The target is an acyl carrier protein from an unclassified member of Candidatus Omnitrophota, and the sequence used may be just one domain of it. The site was a stretch of loop and neighbouring helices, rich in charged side chains, and the binder was a nanobody of 114 residues. All structures and outcomes here were computed, so every verdict on affinity is a prediction and not a measurement.

Target sequence: MTPNSALAVRESSKIKSDVRKLVAQIAKMDAGKVRESASIRDDLGIDSLAAMEILASIEKRLGIVIDEAKAFDVVTVEDLLDLVTQCLKKKKRL

Starting nanobody: QVQLVESGGGLVQVGGSLRLSCVVSGSIKRLSALGWYRQAPGKRREMVADITSSGDTYYAGSVKGRFTISRDNAKKTSYLQMNNVKPEDTGVYYCRLIRRDGYWGQGTQVTVSS

Computed backbone of the complex, before any changes:
Amino acid sequence: MTPNSALAVRESSKIKSDVRKLVAQIAKMDAGKVRESASIRDDLGIDSLAAMEILASIEKRLGIVIDEAKAFDVVTVEDLLDLVTQCLKKKKRL
Amino acid sequence: QVQLVESGGGLVQVGGSLRLSCVVSGSIKRLSALGWYRQAPGKRREMVADITSSGDTYYAGSVKGRFTISRDNAKKTSYLQMNNVKPEDTGVYYCRLIRRDGYWGQGTQVTVSS
């Protein structure tokens, strides 16, 4: 693995950790309970308003725009992290 | 129409092992996160283990180090390897497909006897 690959992995891990903490803060729960396999609605109890707040906070903190249609397809924390990562890749190419 | 079918439950001695299987069938293009839950008599259903679509695993504290969740995406199957079982592991074990619609199996009984 090259030095650039190792740095990219650390940046991705940092971004994922930051997003999980943000989800935990808005959902008012311990960050350790925000596992990636969890359903945002059914396991974490995050309603539509809290979900919108989470998306807006992510957009603001990371300087990205999250497509509303793609956000609708998010079910798990893993889905959210994948979407955020995808949006960051698009931002870098601009 | 997605269906989850658990198998492999039964009677096991304390300290013994069992392997549970859950086959997902029906019209589904990609498996999402899969989980195993259990319910003892008179208690709420509790999470035992989850595995993400990418293979990351999570365990309840009571089973960590003894149970292992895995998946075989080609067979649309989730496995729960239960080692060193204890009386408190007795219960009905349910497979879960973690999607918007949410799907559960009908459950398989595990009974740990001394």

Numbering runs sequentially along each chain and follows no antibody scheme. At the outset, the nanobody's CDR2 and part of its framework met the target's loop at Arg35, Glu36 and Ser37. CDR2 also reached the target's Glu78, while CDR3 touched Ser39, Asp43, Phe72 and Val75. Each mutant was compared with the parent sequence, meaning the best design up to that point.

The first mutation was R96S, in CDR3. The binder's Arg96 formed a salt bridge with the target's Asp43, although it also lay near the like charge of Arg35. The prediction classed R96S as strongly affinity-reducing. The mutant could not be placed on the target with confidence. Serine is short and uncharged, so losing the bridge probably cost more than any relief from repulsion.

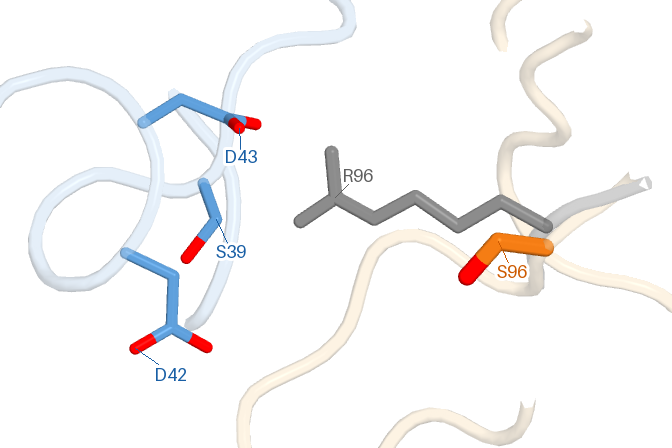
R96S laid onto the parent's pose, with the old side chain in gray, the new one in orange and the target's Ser39, Asp42 and Asp43 in blue. The close-ups each come from a single predicted structure, whose polar contacts are dashed; a bond that most other predictions lack is treated as absent in the text.

R96K put a different positive residue in place of the same bridge to the target's Asp43. Carrying it, the binder was predicted to bind worse than the parent sequence. Again there was no reliable pose, though the penalty was smaller than with serine. Charge may therefore help, but lysine lacks the reach and the flat guanidinium group with which arginine grips a carboxylate.

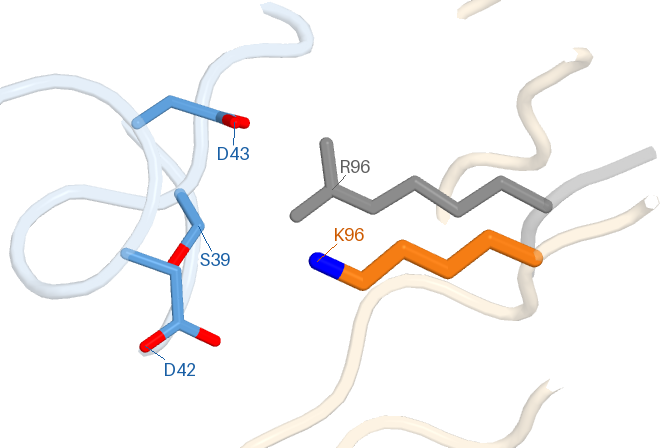
R96K with the target's Ser39, Asp42 and Asp43.

D50G removed a side chain from CDR2. The binder's Asp50 lay against the target's Arg35 and Ser37, making a salt bridge to the first and a hydrogen bond to the second. All told, this mutant was expected to bind far more weakly. Its position on the target was left uncertain. Glycine can make neither interaction, which suggests that the aspartate anchored the binder to this loop.

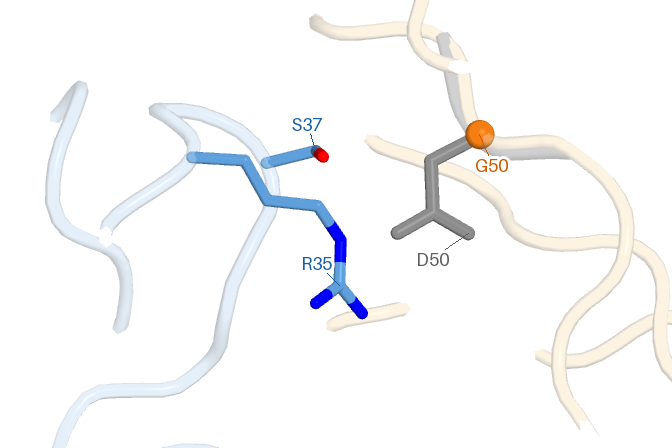
D50G laid onto the parent's pose, with the target's Arg35 and Ser37.

In CDR1, A33Y exchanged a methyl group for an aromatic ring. The binder's Ala33 rested on the target's Ser37. The computed effect was highly unfavorable. No dependable arrangement of the complex emerged, and the likely reason is that a spot close enough for alanine to touch had no room for tyrosine.

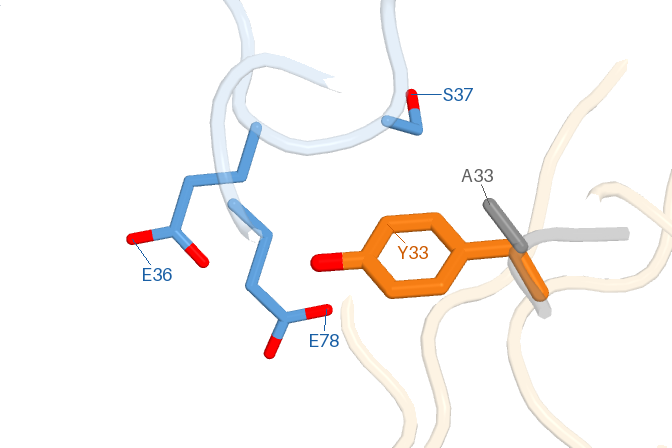
A33Y with the target's Glu36, Ser37 and Glu78.

S53M altered CDR2, where the binder's Ser53 hydrogen-bonded to the target's Glu78 through both backbone and side chain. The prediction was affinity-neutral, and the parent sequence stayed. Methionine kept only the backbone bond. Elsewhere, the binder's Tyr58 gained contact with the target's Ser37, and its framework Tyr37 lost a hydrogen bond to Arg35. The serine hydroxyl seemed dispensable, and the position evidently had room for a longer side chain.

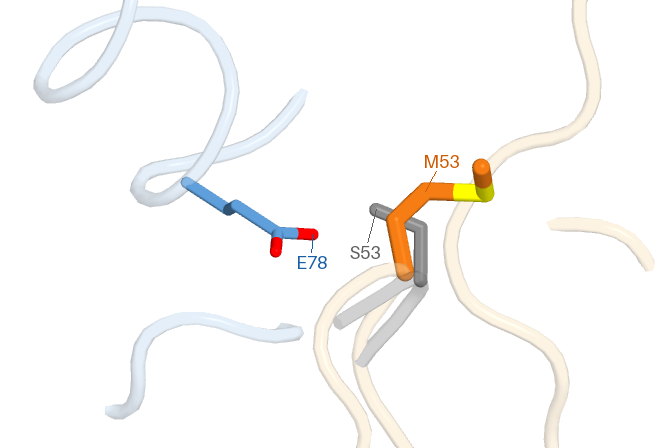
S53M with the target's Glu78.

G102D added a negative charge to CDR3, at a glycine that had no consistent contact with the target. With this mutation the binder was predicted to bind better, and the mutant became the parent sequence. Its Asp102 sat near the target's Asp42, a pairing that should repel. The binder's Tyr58 picked up the target's Ser37 and its Arg100 settled against Phe72, while its Tyr37 lost the bond to Arg35. These contacts do not readily explain the gain, although replacing a flexible glycine may have steadied the loop.

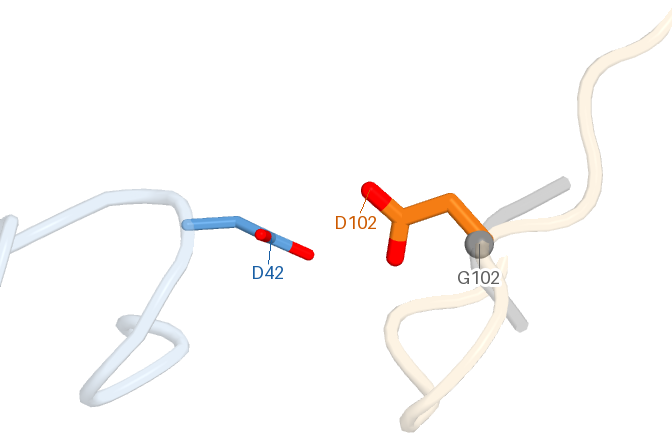
G102D with the target's Asp42.

I98V shortened a CDR3 side chain by one carbon. The binder's Ile98 lay against the target's Ser39. Overall, the mutant was expected to bind more strongly, and it was carried forward. Val98 touched both Ser39 and Thr76 on the target, although the binder's Arg100 no longer leaned on Phe72. The more compact branched residue probably fitted better between these two small side chains.

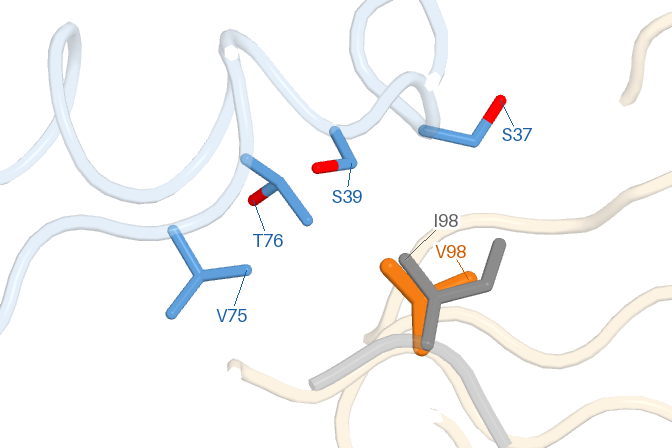
I98V with the target's Ser37, Ser39, Val75 and Thr76.

Y58W enlarged an aromatic residue in CDR2. The binder's Tyr58 stretched across the target's Arg35, Glu36 and Ser37 and hydrogen-bonded to the backbone of Glu36. The modelled effect was very unfavorable. Tryptophan retained only the contact with Arg35. A bigger ring thus covered less of the loop, presumably because it matched neither the shape of tyrosine nor the placement of its hydroxyl.

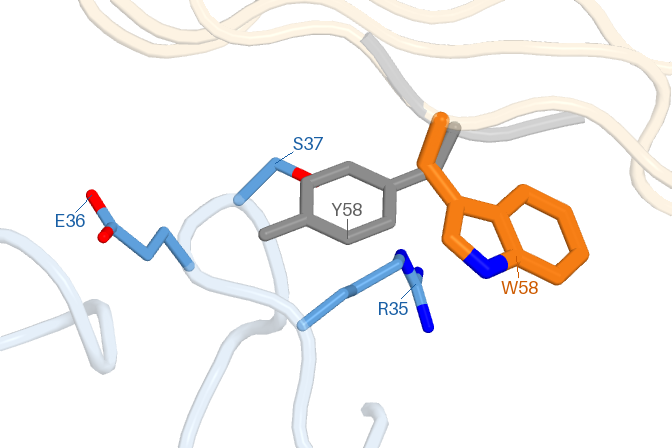
Y58W with the target's Arg35, Glu36 and Ser37.

S53R returned to the binder's Ser53 and its two hydrogen bonds with the target's Glu78. This mutation was predicted to be affinity-enhancing, and it joined G102D and I98V in the parent sequence. Arg53 kept the backbone bond, lay along Glu78 and formed salt bridges with the target's Asp79 and Asp82. Since the long but uncharged methionine had made no difference, the benefit probably came from delivering positive charge to this acidic helix.

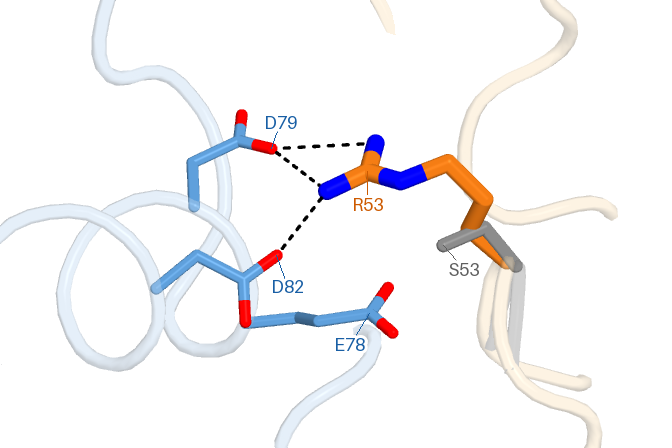
S53R with the target's Glu78, Asp79 and Asp82.

A33L placed an aliphatic side chain where the binder's Ala33 met the target's Ser37. The binder carrying it was predicted to bind much worse than the parent sequence. As with tyrosine, no trustworthy pose was found. Two chemically different replacements had both been larger than alanine, which points to lack of space as the common cause.

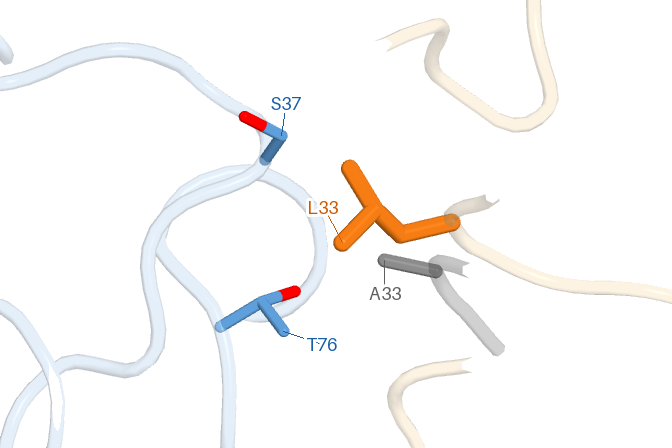
A33L with the target's Ser37 and Thr76.

T52L changed a CDR2 threonine that by now touched the target's Glu36, Ser37 and Glu78. Taken as a whole, the mutant was expected to bind far more weakly. The prediction did not settle on a binding mode. Leucine is bulkier and wholly nonpolar, and either property could have suited these polar neighbours poorly.

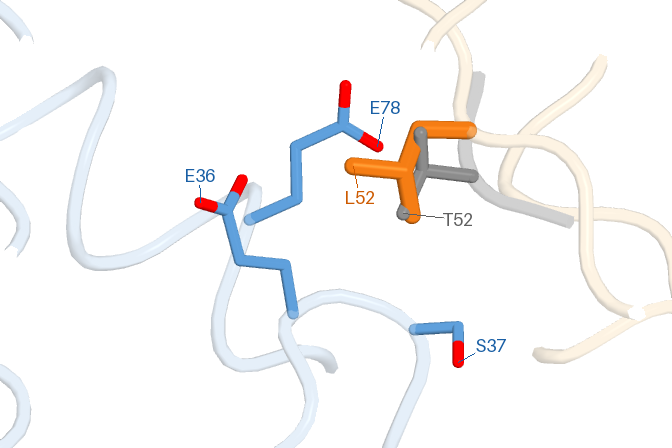
T52L with the target's Glu36, Ser37 and Glu78.

V98L revisited CDR3, where the binder's Val98 sat against the target's Ser39 and Thr76. The computed effect was strongly unfavorable. Leucine touched the same two residues, so the contacts alone do not account for the loss. Shape is a plausible cause: valine and isoleucine branch next to the backbone, whereas leucine branches one carbon further out and may have crowded the target.

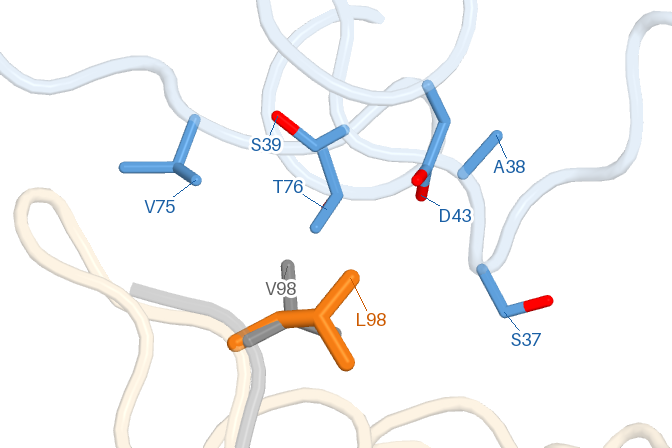
V98L with the target's Ser37, Ala38, Ser39, Asp43, Val75 and Thr76.

R96H put an imidazole ring in place of the binder's Arg96, still bridged to the target's Asp43 and close to Arg35. The prediction marked it as sharply affinity-reducing. His96 made no lasting contact with the target. The binder's Asp50 also lost its packing against the target's Arg35, and its Tyr58 lost its packing against Glu36. Histidine is shorter and mostly neutral, so it probably could not hold Asp43, and the loosening appeared to spread to CDR2.

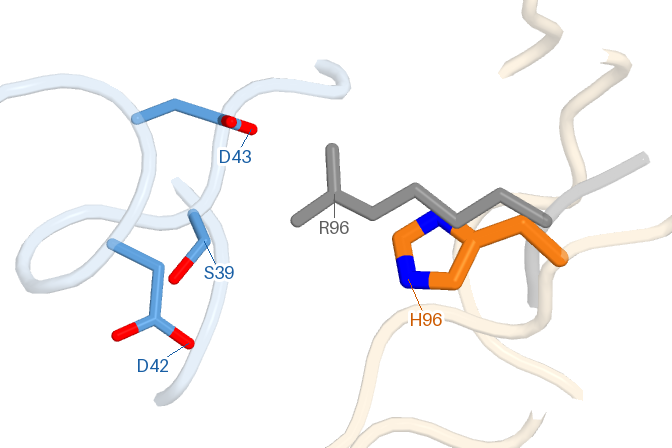
R96H with the target's Ser39, Asp42 and Asp43.

D50K reversed the charge of the binder's Asp50, which paired with the target's Arg35 and hydrogen-bonded to Ser37. With lysine there, the binder was predicted to bind far worse. The complex could not be modelled with any certainty. Like glycine, lysine gave up the carboxylate, and it would probably have been repelled by Arg35 as well.

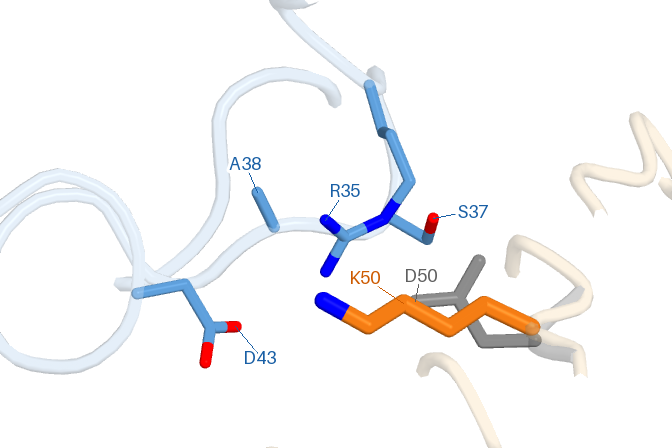
D50K laid onto the parent's pose, with the target's Arg35, Ser37, Ala38 and Asp43.

Y58N substituted a small amide for the binder's Tyr58, the ring that spanned the target's Arg35 to Ser37 and bonded to the Glu36 backbone. On balance, the mutant was expected to bind much more weakly. Asparagine reached only Arg35, and the binder's Met47 and Asp50 both stopped packing against that arginine. Neither a larger ring nor a smaller polar group had reproduced tyrosine's contacts, suggesting that ring and hydroxyl worked together.

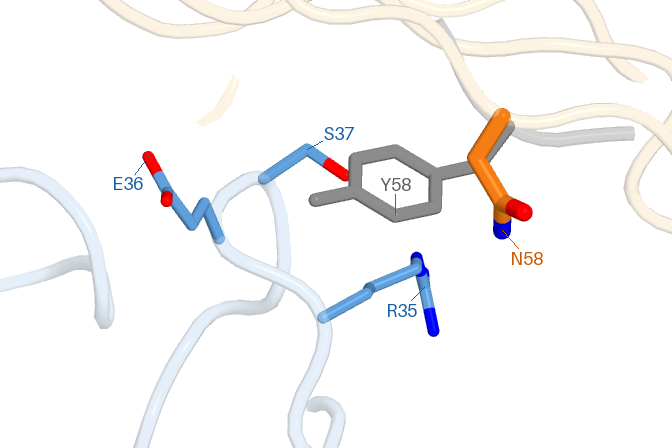
Y58N with the target's Arg35, Glu36 and Ser37.

R53H replaced the binder's Arg53, which lay on the target's Glu78 and bridged to Asp79 and Asp82. The predicted effect was unfavorable. Histidine preserved the backbone bond and the packing at Glu78 but made neither salt bridge. This supported the inference that the advantage of arginine lay in reaching the two aspartates with a positive charge.

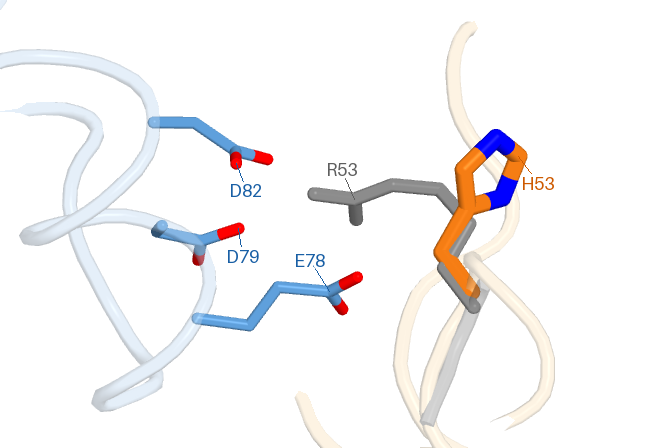
R53H with the target's Glu78, Asp79 and Asp82.

T52V swapped a hydroxyl for a methyl group at the binder's Thr52, amid the target's Glu36, Ser37 and Glu78. It was predicted to be strongly affinity-reducing. Valine touched all three residues, and the binder's Tyr37 regained its bond to the target's Arg35. However, the binder's Asp50 lost its packing on Arg35, and its Tyr58 lost contact with Ser37. Valine is about the size of threonine, so this result, together with leucine's, suggests that polarity mattered, even though no hydrogen bond from the threonine to the target was seen.

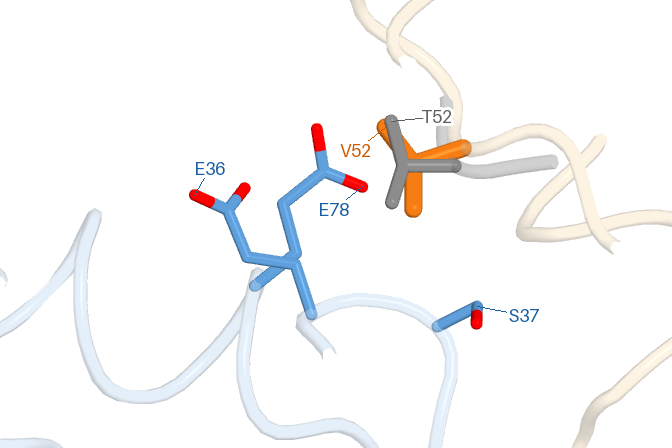
T52V with the target's Glu36, Ser37 and Glu78.

The best design overall was S53R+I98V+G102D. It was predicted to bind far better than the starting nanobody, and its interface was modelled with confidence.

Final nanobody: QVQLVESGGGLVQVGGSLRLSCVVSGSIKRLSALGWYRQAPGKRREMVADITRSGDTYYAGSVKGRFTISRDNAKKTSYLQMNNVKPEDTGVYYCRLVRRDDYWGQGTQVTVSS

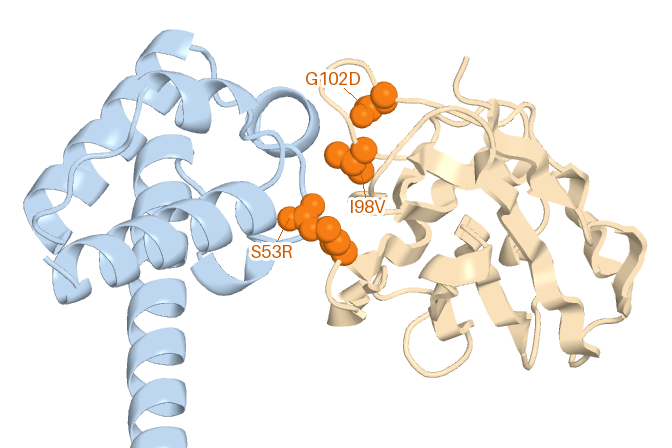
The whole final complex, with the target in pale blue, the binder in pale orange and the side chains that differ from the start as orange spheres.

For this target, the predictions favored a binder that matched charges at three places: Asp50 against the target's Arg35, Arg96 against Asp43, and Arg53 against Asp79 and Asp82. Beside these, the binder's positions 53 and 54 held the target's Glu78 through hydrogen bonds and its Arg100 met Arg41 and Phe72, although 54 and 100 were never varied. Along the target's loop from Arg35 to Ser39, the predictions preferred a close fit from the binder: a tiny alanine at 33, a small polar threonine at 52, tyrosine at 58 and a compact valine at 98. Aspartate was favored over glycine at 102, for reasons that remained unclear. They argued against extra bulk at 33 or 98, nonpolar replacements at 52, a larger ring or a small amide at 58, removing or reversing the charge at 50, and giving up arginine at 53 or 96, where at 96 even lysine fell short.